# Fitting a nanobody to a HicA toxin

How does a binder hold a patch of nonpolar side chains bordered by charges? Covering the greasy surface can be favorable, but any charged group stripped of water needs a new partner. That is the problem posed by this site on a bacterial addiction module toxin of the HicA family.

Target sequence: MTRLRLVTYRELRKVAESCGFEWKRRQGSHNSFKNPEGRIIVIPDHGAQVIVRPLLRKILRDMGISVDEYHKILEKL

Starting nanobody: QLQLVESGGGLVQAGGSMRLSCAASRNLKPYEVGWHRQAPGKQRELVAKIQIFSEDYADSVKGRFTISRDNTKNTVYLQMNSLKVEDTAVYYCAARAYGTIREYWGQGTQVTVSS

Structure prediction before any mutation:
Amino acid sequence: MTRLRLVTYRELRKVAESCGFEWKRRQGSHNSFKNPEGRIIVIPDHGAQVIVRPLLRKILRDMGISVDEYHKILEKL
Amino acid sequence: QLQLVESGGGLVQAGGSMRLSCAASRNLKPYEVGWHRQAPGKQRELVAKIQIFSEDYADSVKGRFTISRDNTKNTVYLQMNSLKVEDTAVYYCAARAYGTIREYWGQGTQVTVSS
Repeated sequence: MTRLRLVTYRELRKVAESCGFEWKRRQGSHNSFKNPEGRIIVIPDHGAQVIVRPLLRKILRDMGISVDEYHKILEKL
Repeated sequence: QLQLVESGGGLVQAGGSMRLSCAASRNLKPYEVGWHRQAPGKQRELVAKIQIFSEDYADSVKGRFTISRDNTKNTVYLQMNSLKVEDTAVYYCAARAYGTIREYWGQGTQVTVSS
């Protein structure tokens, strides 16, 4: 079983873009992304700080991808 | 919005092979895509699903069916090998954008496996 790999905003943004989410706006550290169906997700940008595990799990759930799919996307970045 | 059209169905002998195609009206990158089937008198069931890199299959078709995607052609395929009479059904493709609920469905294509 592969442990959930923690990443920064920059990597998670690329994961979101792989799923068809496009960046729309930033308010403070919060970056909003939208997919073709109008689903909005928000990813915080704290530079080199990784996104904490509970929040990362929530964002992946909101994207509708499994941990295994997430890791496969990361391997191809 | 998203339109899906299945093709490639027909009559095939048991033990044979067939490839179904699901052509989309736009790029499928934002979508997970599934093949479903409905046999006469039965409920529709998921047969195979493909995400960006992950594939998942119903137990009844594992090792015999392969789902694949060609984003340059906006098409998803279902390669069906070692076909059995119980694989006879109308096959539908369905797509859903990641993180959403709305599903888009094709019209279906009949697959008939004769013994």

All structures and outcomes here are predicted by a model, not measured in experiments. Numbering runs sequentially along each chain and follows no antibody scheme. Every mutation is in one of the nanobody's binding loops, CDR1, CDR2 or CDR3. Each trial is built on and compared with the current lead, initially the starting design.

## Trial 1: Q to F at position 51, S to R at position 54

Q: What do two bulkier side chains do in CDR2?

A: The variant scores far below the current lead. Binder Q51 only grazes the target, while S54 hydrogen-bonds to target E69. The model cannot place the variant reliably, so its contacts are unknown, and neither mutation can be singled out.

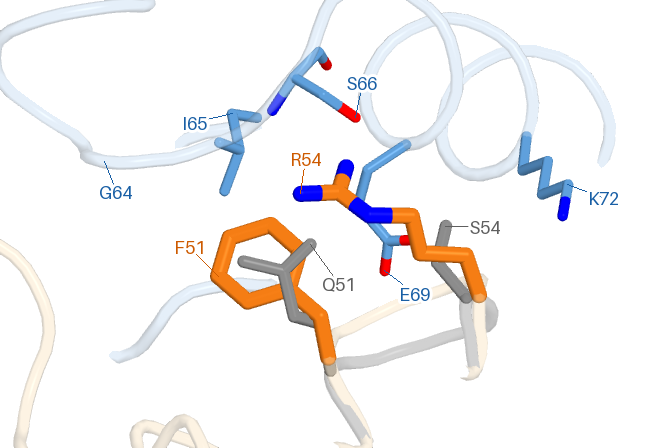
Q to F at position 51 and S to R at position 54, overlaid on the lead's pose, with old side chains gray, new ones orange and target residues, including G64, S66 and E69, blue. Each close-up shows one of several predicted models, with close polar atoms joined by dashes; some don't hold up in repeat predictions, and the text doesn't count them.

## Trial 2: K to Q at position 29, G to K at position 99

Q: What if CDR1 gives up a lysine and CDR3 gains one?

A: This pair comes out far behind in the prediction. In the lead, K29 rests against target S18, and the backbone of G99 hydrogen-bonds to target R39 and M63. No dependable pose emerges to show which change matters.

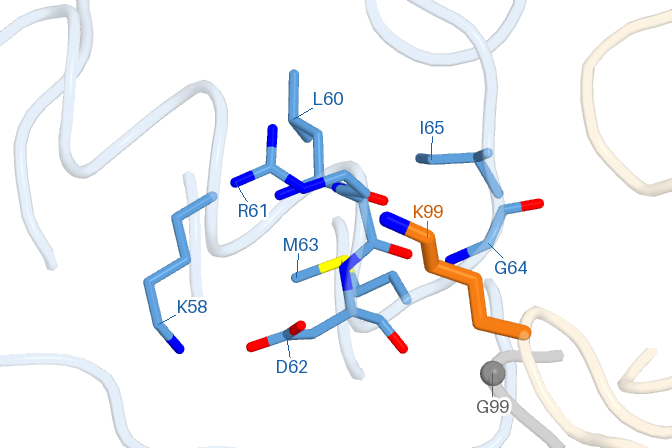
G to K at position 99, laid onto the lead's pose near target D62, M63 and G64.

## Trial 3: Q to K at position 51, I to W at position 52

Q: How do a positive charge and a large ring fare side by side?

A: By the model, the variant is far less likely to bind. Binder I52 nestles against target S18, C19 and I73. Tryptophan may be too large there, but the new pose is uncertain and the lysine could also contribute.

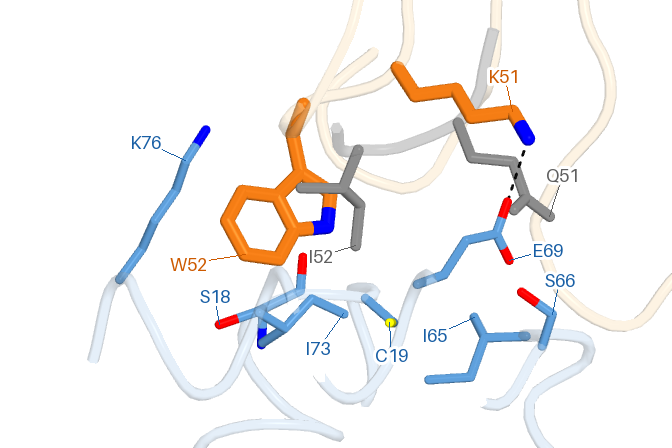
Q to K at position 51 and I to W at position 52, with target S18, C19, E69 and I73.

## Trial 4: F to S at position 53, Y to N at position 104

Q: What happens when two aromatic residues become small and polar?

A: The design falls far behind in the prediction. Binder F53 lies against target K72, I73 and K76, while Y104 in CDR3 touches and hydrogen-bonds to target E37. Losing either ring could explain the result, though the variant has no trustworthy pose.

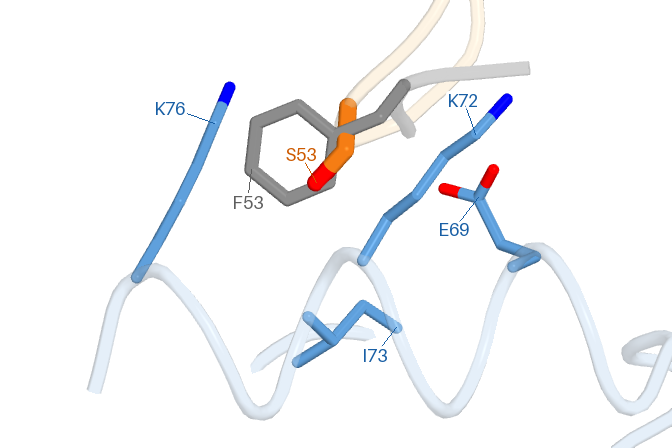
F to S at position 53, with target E69, K72, I73 and K76.

## Trial 5: I to L at position 52

Q: Does swapping one isomer for another matter?

A: Yes, leucine scores far below the current lead, with no clear placement. Isoleucine branches at the carbon next to the backbone, and leucine one carbon farther out. The surface formed by target S18, C19 and I73 therefore seems to select for shape as well as greasiness.

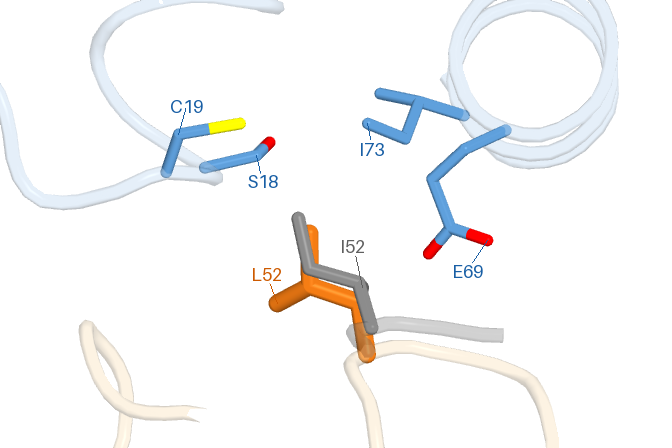
I to L at position 52, beside target S18, C19 and I73.

## Trial 6: S to V at position 54

Q: How does a nonpolar side chain compare with this CDR2 serine?

A: It comes out behind in the prediction. Binder S54 hydrogen-bonds to target E69 through both backbone and hydroxyl. Valine has no hydroxyl and plausibly makes a poorer neighbor for a carboxylate, although its own contacts are unresolved.

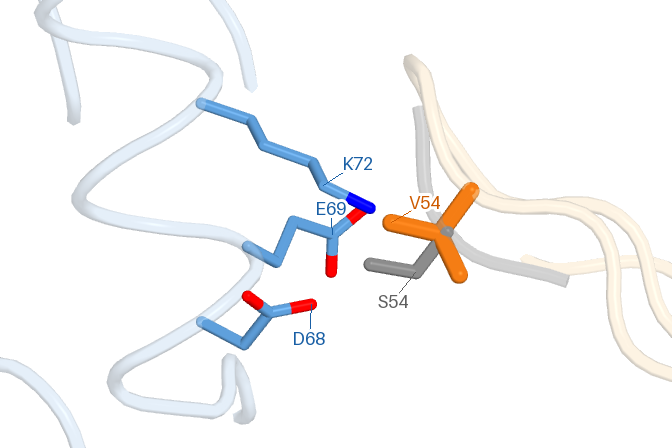
S to V at position 54, near target D68, E69 and K72.

## Trial 7: G to K at position 99

Q: What does the CDR3 lysine do alone?

A: It makes the nanobody far less likely to bind, by the model, and leaves the pose undetermined. Glycine's lack of a side chain probably lets the loop approach target R39 and M63 closely enough for backbone hydrogen bonds. This mutation alone could account for trial 2.

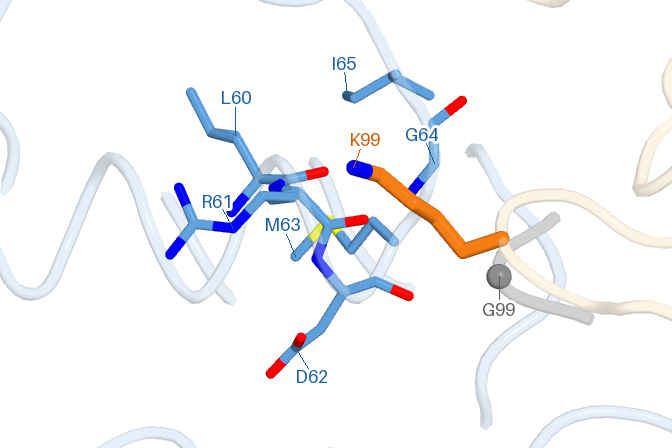
G to K at position 99, superimposed on the lead's pose beside target D62, M63 and G64.

## Trial 8: I to L at position 52, F to V at position 53

Q: What if the leucine has a smaller neighbor?

A: The pair scores far below the current lead. Both original residues touch target I73, and the variant cannot be positioned with confidence. Since leucine is already costly alone, this says little about valine.

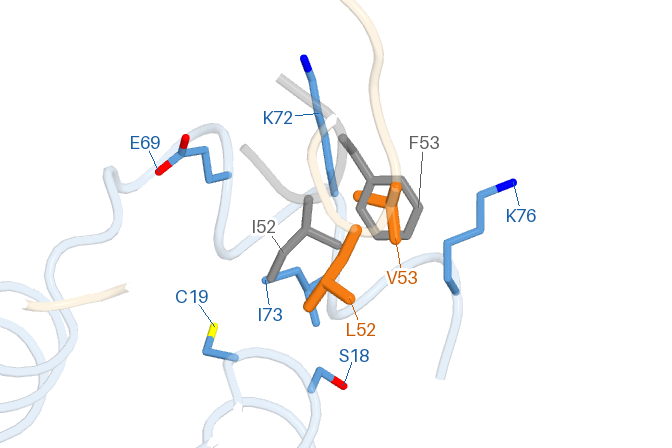
I to L at position 52 and F to V at position 53, with target C19, K72, I73 and K76.

## Trial 9: F to R at position 53

Q: How does arginine fare in place of the CDR2 phenylalanine?

A: It lands far behind in the prediction. The ring it replaces sits against target I73 and two lysines, K72 and K76. Repulsion between positive charges is a reasonable inference, with no reliable pose to confirm it.

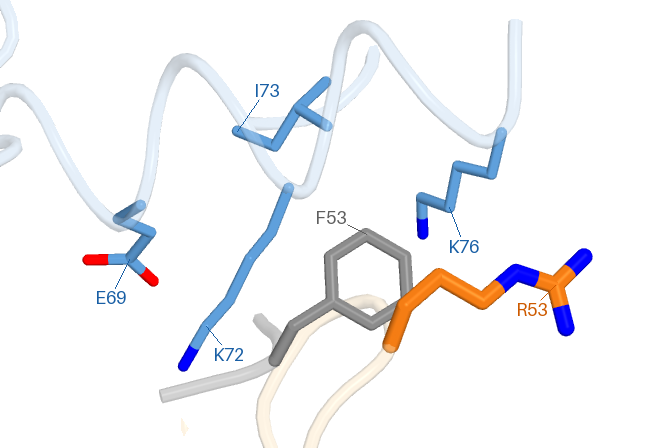
F to R at position 53, facing target K72, I73 and K76.

## Trial 10: P to S at position 30

Q: What follows when the CDR1 proline becomes serine?

A: The model rates this variant far less likely to bind. Binder P30 leans on target G20 and P36 and restricts the loop's backbone. This lead may depend on either effect, but serine's placement is too uncertain to tell.

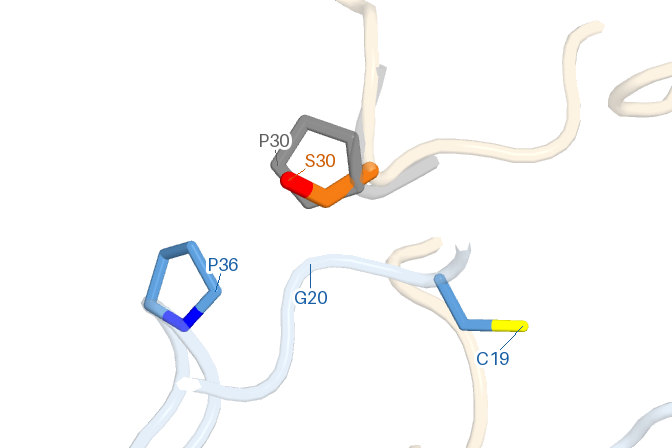
P to S at position 30, near target C19, G20 and P36.

## Trial 11: K to T at position 29, P to W at position 30

Q: What about a large ring there, with threonine beside it?

A: The combination scores far below the current lead. It replaces binder residues touching target S18, G20 and P36, and no credible new arrangement appears. The two effects cannot be separated.

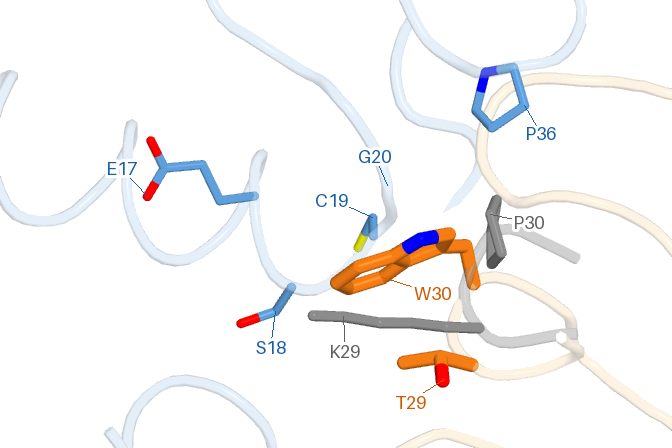
K to T at position 29 and P to W at position 30, with target S18, G20 and P36.

## Trial 12: F to V at position 53, A to E at position 97

Q: How does a smaller CDR2 residue combine with an acid in CDR3?

A: Together they come out far behind in the prediction, without a settled pose. Binder A97 touches target E37, so glutamate could bring two negative charges together. This trial alone cannot divide the cost between the mutations.

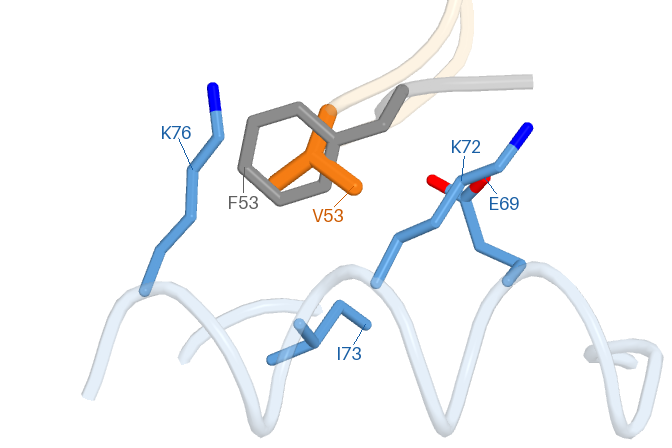
F to V at position 53, with target E69, K72, I73 and K76.

## Trial 13: F to V at position 53

Q: What does this valine do by itself?

A: It scores above the current lead and is carried forward. Like phenylalanine, V53 touches target K72, I73 and K76 and makes a backbone hydrogen bond to E69. Binder Q51 now meets target E69, while binder G99 loses its bond to target R39. A compact nonpolar group may fit this helix more comfortably. The result also points to binder L52 and E97 as the liabilities in trials 8 and 12.

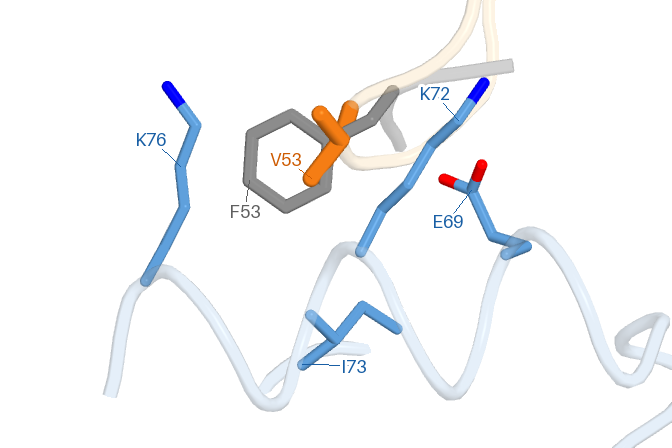
F to V at position 53, alongside target K72, I73 and K76.

## Trial 14: K to I at position 29, P to G at position 30

Q: What if CDR1 becomes greasier and more flexible?

A: The variant is far less likely to bind, by the model. Both new residues only brush the surface around target S18 and G20. In the binder's CDR2, Q51 loses contact with target E69, and I52 loses its contact with target S18 and backbone bond to E69. Gains between binder Y31 and target P36, and binder G99 and target R39, apparently fail to compensate.

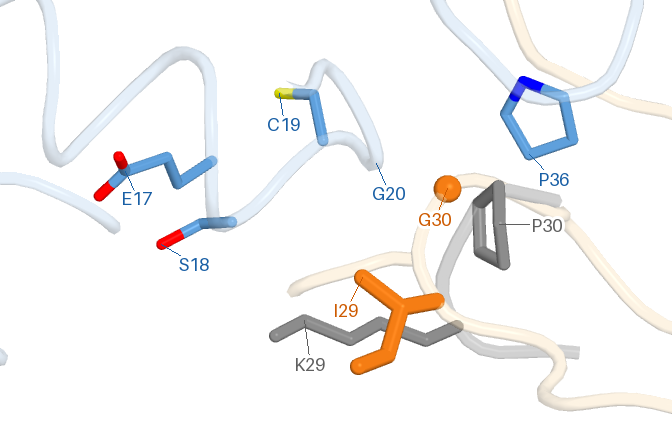
K to I at position 29 and P to G at position 30, near target E17, S18, G20 and P36.

## Trial 15: Q to T at position 51, I to V at position 52

Q: What comes of shortening two adjacent CDR2 side chains?

A: The prediction is about level, so the current lead stays. T51 loses glutamine's contact with target E69, and V52 keeps target S18 and I73 but not C19. Hydrogen bonds from binder positions 52 to 54 to target E69 disappear, and binder E32 sits near that like charge. The contacts do not explain why this costs so little.

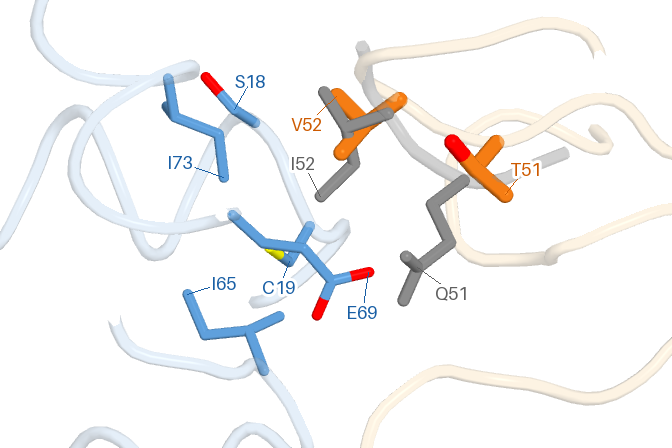
Q to T at position 51 and I to V at position 52, with target S18, C19, E69 and I73.

## Trial 16: P to G at position 30, E to R at position 32

Q: How does glycine fare alongside a charge reversal in CDR1?

A: This pair comes out far ahead in the prediction and becomes the current lead. Binder E32 has no steady target contact, whereas R32 forms a salt bridge with target E69 and hydrogen-bonds to the backbone of target G64. G30 only skims the target, and binder Y31 takes up contact with target P36.

Binder G99 regains its bond to target R39, while binder K29 leaves target S18, and binder Q51 and I52 lose their links to target E69. Replacing an acid with a base near E69 is the likeliest source of the gain, though neither mutation is tested alone.

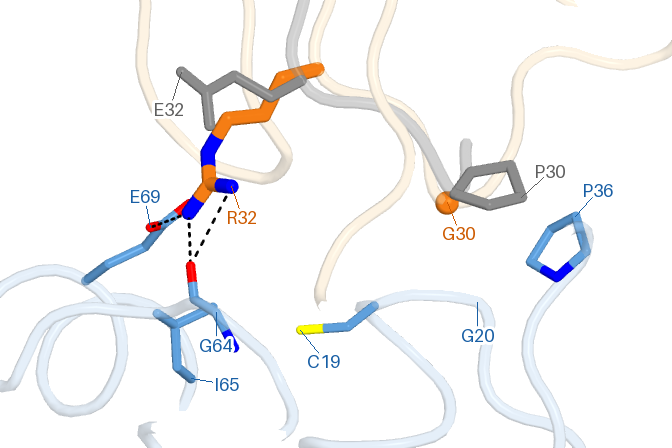
P to G at position 30 and E to R at position 32, with target G20, P36, G64 and E69.

## Trial 17: Y to K at position 31

Q: What does another positive charge in CDR1 do?

A: It scores far below the current lead. Binder Y31 covers target P36 and E37 and hydrogen-bonds to the latter. Lysine finds no lasting contact, and the salt bridge from binder R26 to target E37 also vanishes. Opposite charge seems no substitute for a well-placed ring and hydroxyl.

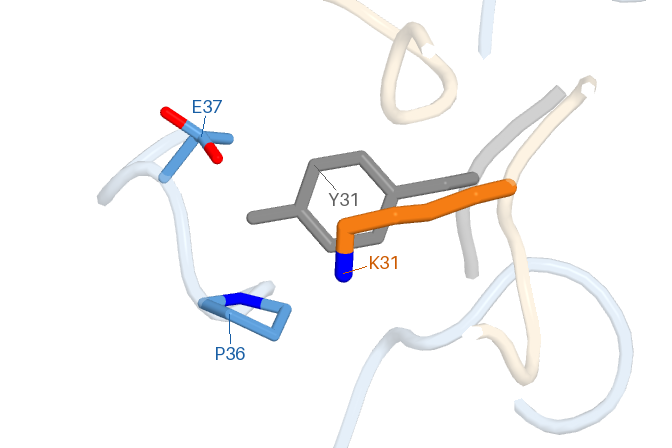
Y to K at position 31, beside target P36 and E37.

## Trial 18: I to V at position 52

Q: What happens when this side chain alone loses one carbon?

A: The variant is more likely to bind, by the model, and takes the lead. V52 retains isoleucine's contacts with target S18, C19 and I73. Binder Y98 gains contact with target E69, while binder A97 leaves target E37. Unlike leucine, valine keeps the branch beside the backbone, which may preserve the fit while letting nearby residues adjust.

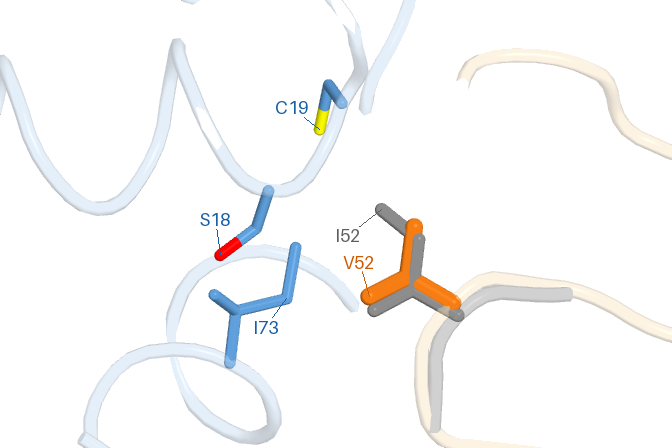
I to V at position 52, against target S18, C19 and I73.

## The resulting design and what this target wants

The best design overall scores far above the start and has a confidently predicted interface. It carries P to G at position 30, E to R at position 32, I to V at position 52 and F to V at position 53.

Final nanobody: QLQLVESGGGLVQAGGSMRLSCAASRNLKGYRVGWHRQAPGKQRELVAKIQVVSEDYADSVKGRFTISRDNTKNTVYLQMNSLKVEDTAVYYCAARAYGTIREYWGQGTQVTVSS

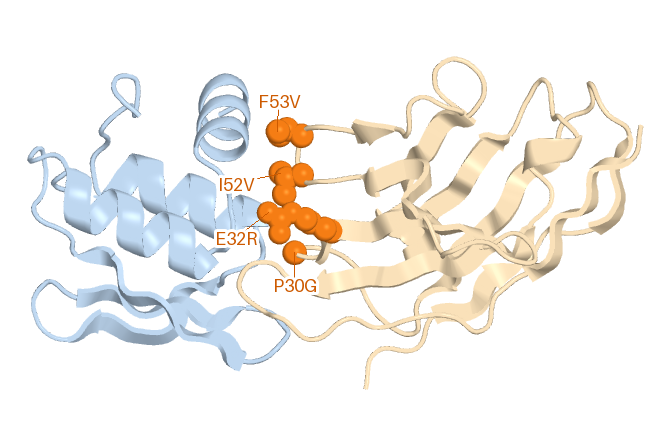
The final complex, with the target pale blue, the binder pale orange and side chains that differ from the start as orange spheres.

The predictions favor compact, nonpolar side chains branched near the backbone at binder positions 52 and 53, covering target C19, I73 and their neighbors. They also favor partners for the target's acids. Target E69 meets binder R32, Q51 and Y98, while target E37 meets binder R26, Y31, T100 and Y104. In CDR3, Y98 also covers target C19 and I65, and G99 offers its backbone to target R39 and M63.

On the binder, the predictions argue against leucine at 52, arginine at 53, valine at 54, glutamate at 97 and lysine at 31 or 99. Position 30 calls for care, since replacing proline comes out ahead only when glycine arrives with R32. Overall, the model favors close-fitting nonpolar groups, with charges placed where they can reach an opposite partner.